Designing a minibinder against a flavin reductase like domain-containing protein

The target is a flavin reductase like domain-containing protein from a Chloroflexota bacterium.

Target sequence: MVLIIFQMIMNDQNLKDAWAAFPTGVSIITSKDFHGECHGMTANSIMSFSIDPPLVLISVAKSRESNILIKKHRKFGLNILNSDQNEIANFYSAPSEKKIINKINWDLVKYNEVYLISNSLVKMACNVVKQYDHADHTLFIGSVFKLEVEKRKPLIWYDRKYAELV

Starting binder sequence: MKLTEEDKEFAREMAKDAVAGDPKARAKLYNYMKRRAKESNEEFSDDDQFEIMKFMSDEIRKLAQ

Structure prediction before any mutation:
């Protein structure tokens, strides 16, 4: 009897390909930077955690500036983008040097030391209530203390491309 | 841990690489600091990380103007 053994090839590219098959919204995680101004990173590693109390969860690589900024300031903004905001997503997905030298052309609002992006589909200002380091990431649990929702079509990320709901 | 002039020199090189378009420059600095801390039997604390990453960010600003 011949045993057929299937081996799954585990490598970085196969795992990335698997996640590319999962459609997500697009968000910007905002925080104060090293000088008190707004820093942001484009992300889809977010999750609703609890409604009562109102908690969200985000995952941030330890090597990202947002990681140490959120750890220091204990606050972050979560800005879910609408279908007209792909330029915002591109800007905050760029390396930090481009975010330092290029000016933004959209408005920010500040609520209790948290920067949020005006006209986003959803804006949440959060206090960090728990964090957990594991491997090369930190999980942050944020308590939502400011919430605004607009009725707009969401920006979608699927198969390494921006998309929108029809 | 004590941030050395060698650590700062590496951060300056990573700032140059970042401006030149290397998207992994910050990860390289982070991994360098982790490795140096392990080799020296020291802790790379959150405060240490904030300090060296701020140093790199400031160097990028100088290079950009």
């Amino acid at each position: 009897m011949v045993l057929i053994i299937f081996q799954m090839i585990m490598n970085d590219q196969n795992l990335k390909d698997a996640w590319a098959a999962f459609p997500t919204g697009v968000s910007i995680i905002t925080s104060k930077d090293f000088h008190g101004e707004c820093h942001g990173m484009t992300a889809n590693s977010i999750m609703s955690f609890s409604i009562d109390p109102p908690l969200v969860l985000i995952s941030v690589a330890k090597s990202r500036e947002s990681n140490i900024l959120i750890k220091k300031h204990r606050k972050f903004g979560l800005n879910i983008l609408n279908s007209d905001q792909n330029e915002i997503a591109n800007f905050y997905s760029a390396p930090s040097e481009k975010k330092i030298i290029n000016k933004i052309n959209w408005d920010l609002v500040k609520y209790n030391e948290v920067y949020l992006i005006s006209n986003s589909l959803v804006k949440m200002a959060c206090n960090v209530v728990k964090q957990y380091d594991h491997a090369d990431h930190t999980l942050f649990i944020g308590s939502v203390f400011k919430l605004e929702v607009e009725k707009r079509k969401p920006l979608i990320w699927y198969d390494r491309k921006y998309a929108e709901l029809v | 841990m004590k941030l050395t002039e060698e650590d700062k020199e590496f951060a300056r090189e990573m700032a140059k690489d970042a401006v030149a378009g290397d998207p992994k420059a910050r990860a390289k600095l982070y991994n360098y600091m982790k490795r140096r801390a392990k080799e020296s039997n020291e802790e790379f604390s959150d405060d240490d990380q904030f300090e060296i990453m701020k140093f790199m960010s400031d160097e990028i600003r100088k290079l950009a103007q």

All structures and binding effects described here are computed predictions rather than measurements.

Round 1. D58E, in the binder's third helix, is predicted to be harmless. D58 hydrogen-bonds to H35 in a target loop, while the longer glutamate only grazes it, so that bond seems to contribute little. The starting design remains the reference, the best design so far, on which each round builds.

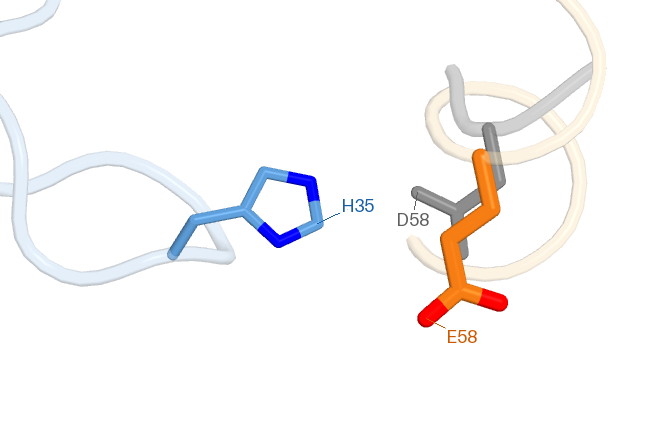
D58E beside target H35, with the old side chain in gray, the new one in orange and target residues in blue. Only one of the repeated predictions is pictured each time, with dashes for its possible hydrogen bonds; the description keeps to bonds found in a majority of the models.

Round 2. F50Y+A64Q, both in the third helix, is expected to help, and the pair enters the reference. Y50 keeps the phenylalanine's contacts with target F34, I68 and K72 while adding a hydroxyl. A64 rests against target I101, whereas Q64 reaches target E97 and hydrogen-bonds to its backbone. Elsewhere, binder R61 gains a hydrogen bond to target H35 and binder I60 loses contact with E97. Neither replacement is tested alone, so the credit cannot be divided.

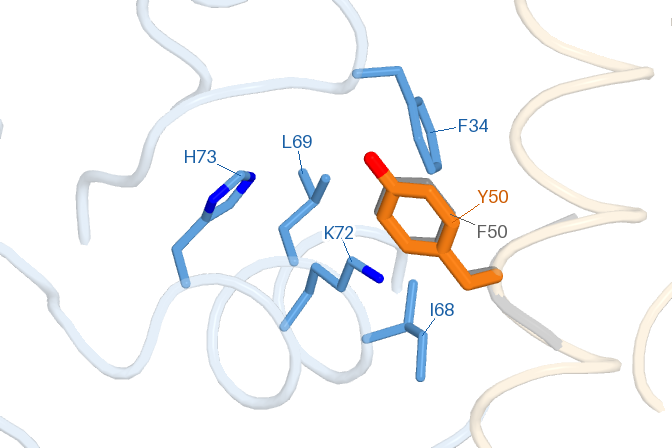
F50Y among target F34, I68, L69, K72 and H73.

Round 3. R26K, in the binder's second helix, is predicted to make no real difference. Arginine forms salt bridges with target E65 and E97. Lysine keeps the first and trades the second for a hydrogen bond to target S96, apparently an even exchange. R26 stays.

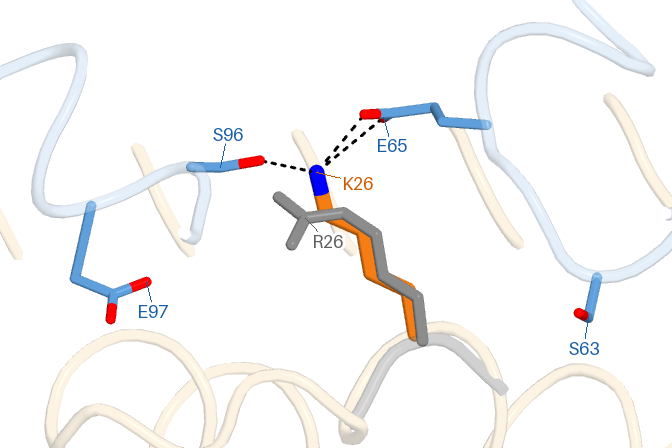
R26K near target S63, E65, S96 and E97.

Round 4. Y30H is expected to neither help nor hurt. At this second-helix position, histidine lies against target loop residues K62 and S63 just as tyrosine does, suggesting that a smaller flat ring can do the same job. The reference keeps Y30.

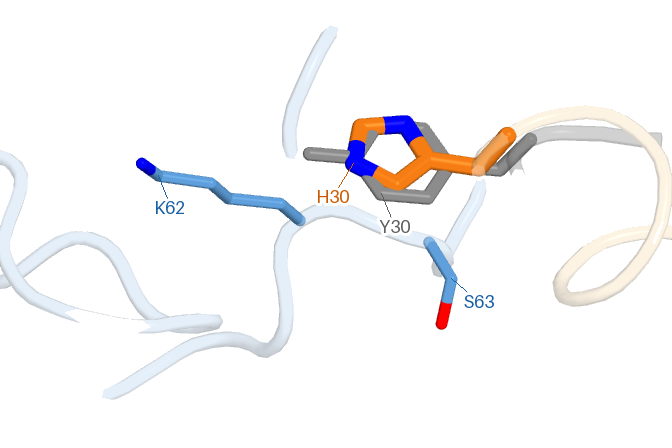
Y30H alongside target K62 and S63.

Round 5. R61A is predicted to be harmless. The third-helix arginine leans on target H35 and hydrogen-bonds to it, while alanine makes no lasting contact. As in round 1, an interaction with H35 looks dispensable. With nothing gained, R61 is retained.

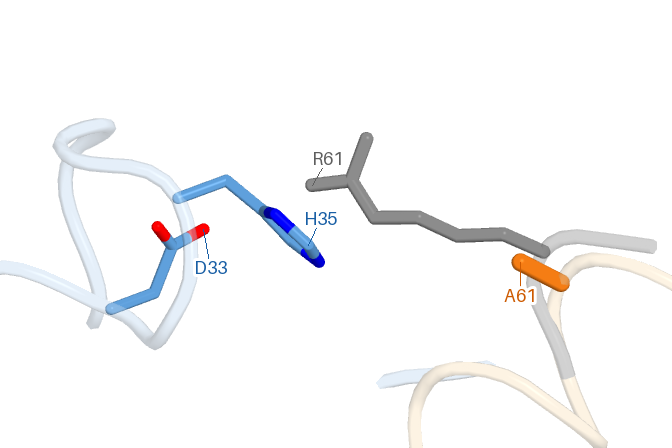
R61A near target D33 and H35.

Round 6. A20F comes out neutral in the prediction and is not kept. Neither side chain at this first-helix position makes steady contact with the target, so the added ring presumably has nothing there to bury.

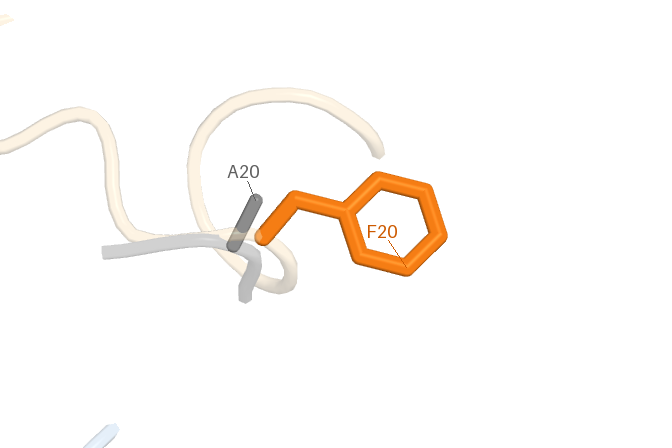
A20F, with no target residue close enough to draw.

Round 7. R26A is expected to leave binding about the same. Alanine still touches target E65 but gives up both salt bridges. Those charge pairs may barely repay the cost of stripping water from the charged groups. The reference is unchanged.

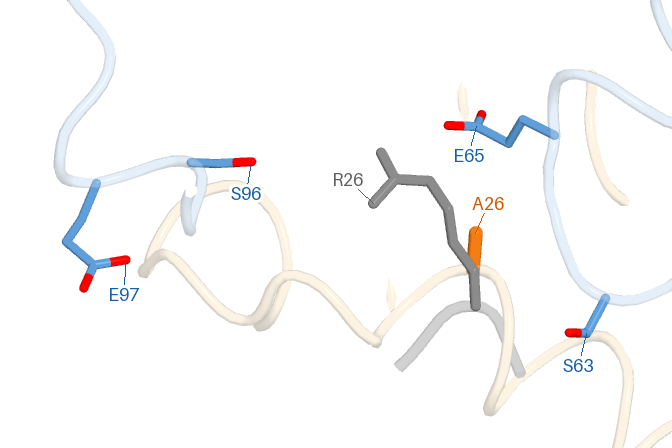
R26A near target S63, E65, S96 and E97.

Round 8. Y50V is predicted to be very harmful, so Y50 stays. Valine still meets I68 and K72 on the target helix but no longer reaches F34 in the neighboring loop. Binder Q49 also loses its hydrogen bond to the backbone of target K62, and binder D46 leaves target I68 and bonds to target Q131. The large ring probably both bridges helix and loop and keeps its neighbors seated.

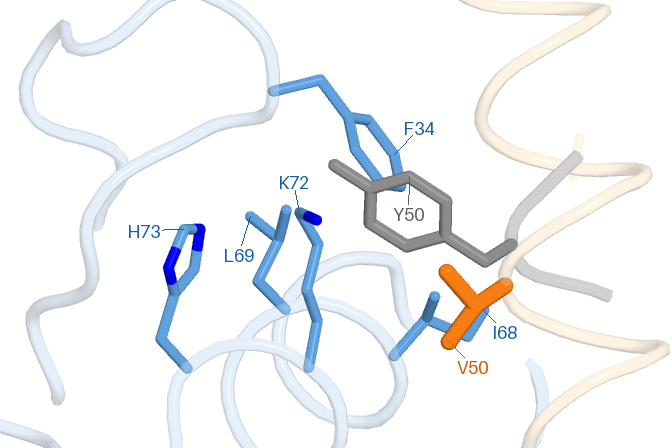
Y50V among target F34, I68, L69, K72 and H73.

Round 9. A27E has a neutral predicted effect. This second-helix alanine only brushes target S63, and glutamate makes fuller contact. Extra contact with a small polar residue seems to be worth little here, and A27 remains.

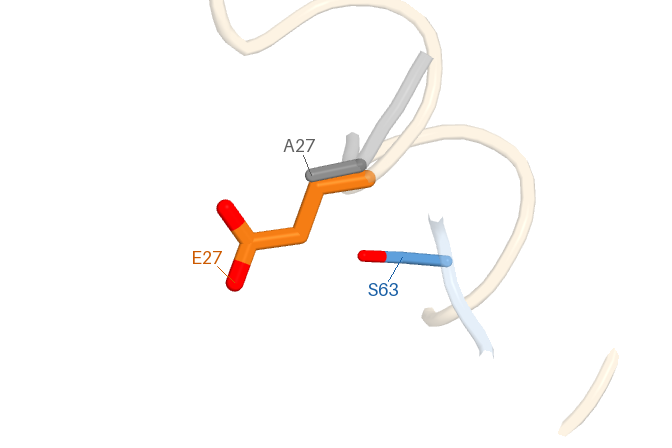
A27E next to target S63.

Round 10. K54R is predicted to be harmless but is not carried forward. Both side chains lie against target F34 from the third helix. Each offers a long carbon stretch to the ring, which may be why they are interchangeable.

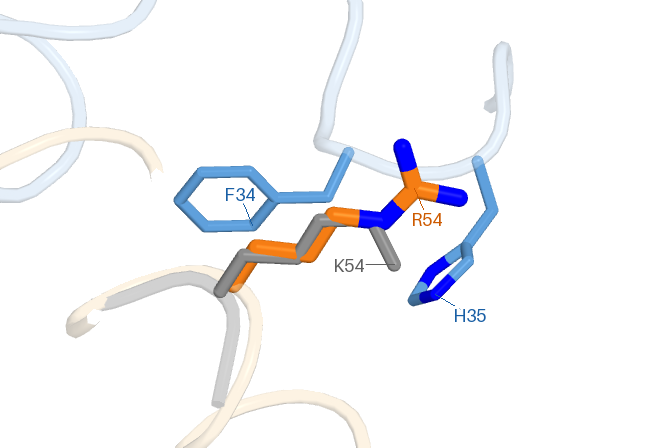
K54R near target F34 and H35.

Round 11. R26F is predicted to be helpful and joins the reference. The salt bridges to target E65 and E97 disappear, and the phenyl ring settles against E65 and S96. Since alanine also removes the charge without any benefit, the gain probably comes from the ring itself. Even a polar patch has carbon atoms that a flat hydrophobic group can cover.

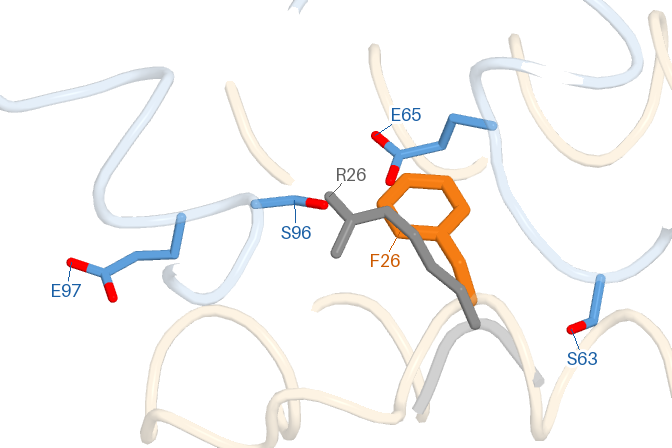
R26F near target S63, E65, S96 and E97.

Round 12. Y30S is expected to hurt and is dropped. Serine loses the tyrosine's contacts with target K62 and S63, and binder Q49 again loses its bond to the K62 backbone. Given that histidine is tolerated, position 30 seems to need a side chain broad enough to cover this loop.

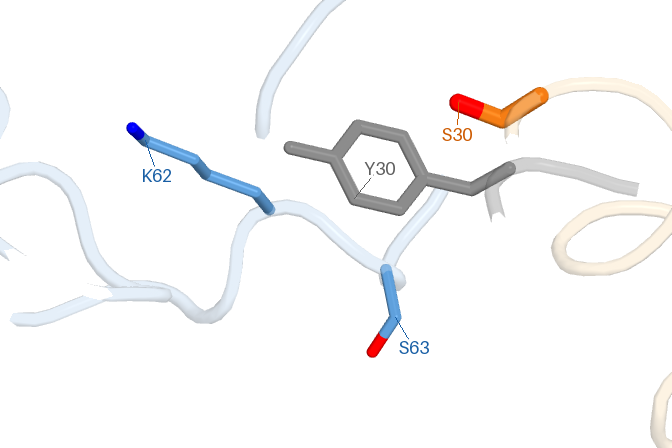
Y30S alongside target K62 and S63.

Round 13. G21R brings no predicted change. In the loop after the binder's first helix, glycine and arginine both only skim target P95 and E97. The new positive charge forms no salt bridge with E97, and G21 stays.

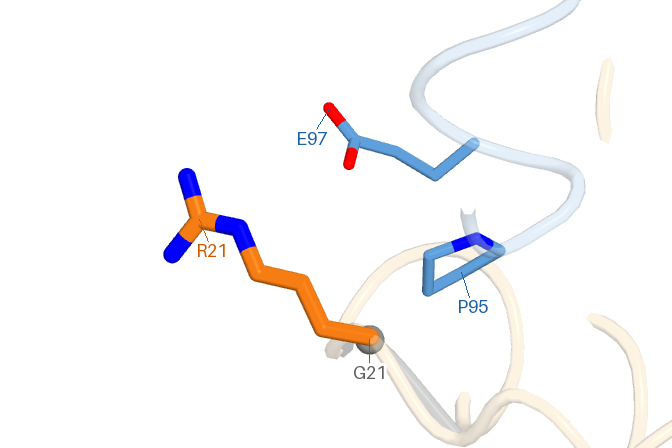
G21R near target P95 and E97.

Round 14. F26V+Y30I is predicted to be harmful, and both rings are retained. V26 loses the contacts with target E65 and S96 and just grazes S63, while I30 hardly reaches K62 and S63. Binder Q49 loses its backbone bond too, and a new salt bridge from binder D47 to target K72 does not make up the deficit. Branched hydrophobic side chains appear to be poor substitutes for the rings, though the two effects cannot be separated.

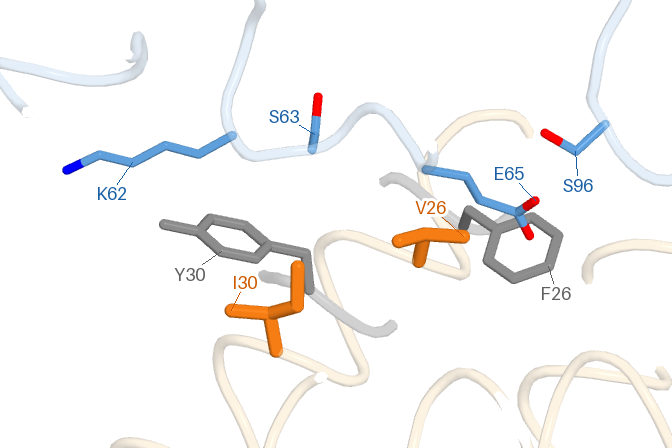
F26V+Y30I near target K62, S63, E65 and S96.

Round 15. A27M is expected to be harmless, with no gain to carry forward. Methionine makes fuller contact with target S63 than alanine, much as glutamate does. Neither a charged nor a greasy extension appears to matter here.

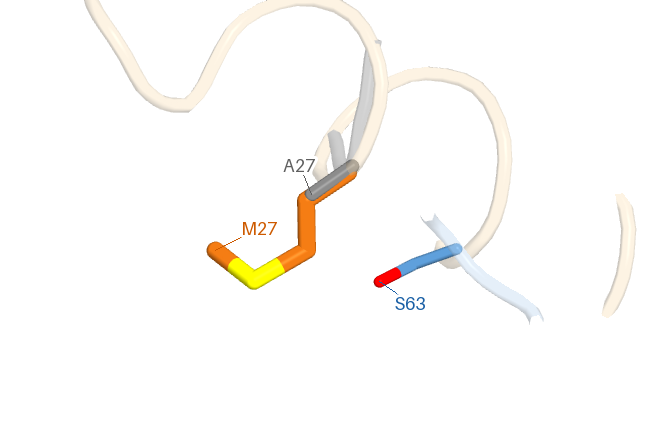
A27M next to target S63.

Round 16. K54Q is predicted to be neutral, so the reference keeps lysine. Glutamine preserves the contact with target F34, which suggests that this position has no need of a positive charge.

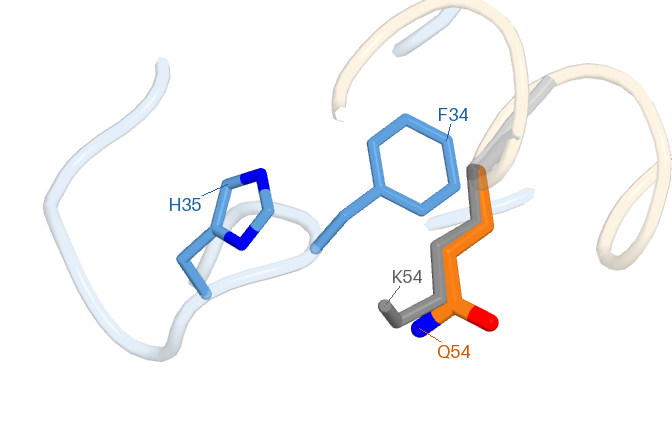
K54Q near target F34 and H35.

Round 17. Y50T is expected to hurt and is set aside. Threonine makes only glancing contact with target F34 and I68 and loses K72, again pointing to a need for a large ring. The contacts do not explain why the predicted penalty is smaller than with valine.

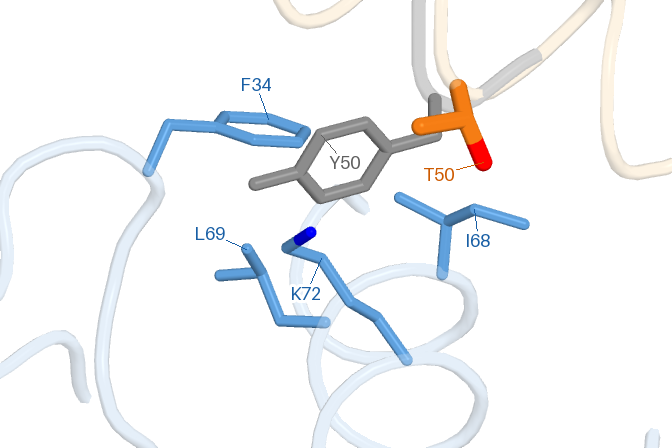
Y50T among target F34, I68, L69 and K72.

Round 18. M53Y, in the third helix, is predicted to be helpful and enters the reference. Methionine rests against target F34. Tyrosine keeps that contact, extends to target S63 and E65, and hydrogen-bonds to the S63 backbone, while binder R61 gains a salt bridge with target D33. The likely advantage is that one rigid side chain now links two target loops, combining ring contact with a polar anchor.

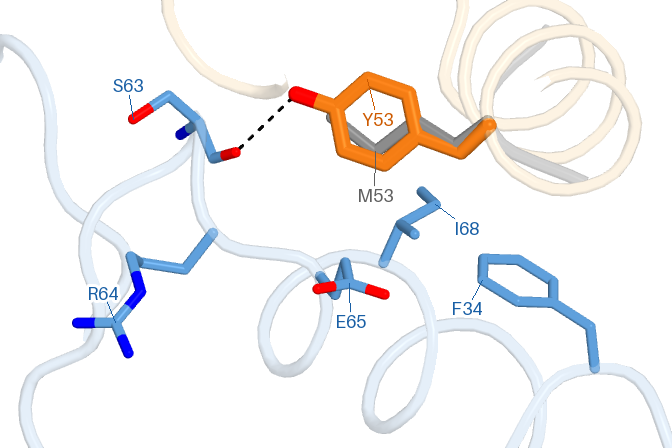
M53Y among target F34, S63, R64, E65 and I68.

The best design overall carries R26F+F50Y+M53Y+A64Q. It is predicted to bind far better than the starting design, and its interface is modelled with confidence.

Final binder sequence: MKLTEEDKEFAREMAKDAVAGDPKAFAKLYNYMKRRAKESNEEFSDDDQYEIYKFMSDEIRKLQQ

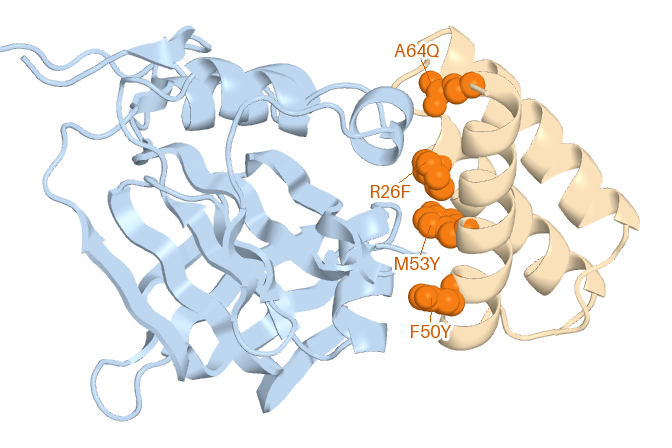
The final complex, with the target in pale blue, the binder in pale orange and side chains that differ from the start as orange spheres.

For this target, the predictions favor aromatic side chains at four binder positions. Position 50 wants a large ring spanning target F34, I68 and K72, and position 53 a tyrosine that touches F34 and bonds to the S63 backbone. Phenylalanine at 26 covers target E65 and S96, and tyrosine or histidine at 30 covers K62 and S63. Binder Q49's bond to the K62 backbone also looks worth preserving, since it disappears in several of the designs predicted to be weaker.

The other positions tested seem more forgiving. Binder position 54 accepts lysine, arginine or glutamine against target F34, and the bonds from positions 58 and 61 to target H35 can each be given up. Q64's own contribution is unresolved, and in the final model it rests against target I101 without its earlier bond to E97. The predictions argue against small or branched side chains at 50, serine at 30, and swapping the rings at 26 and 30 together for branched residues. They show no benefit from the larger side chains tried at 20, 21 and 27, or from pairing position 26 with the nearby target glutamates by charge.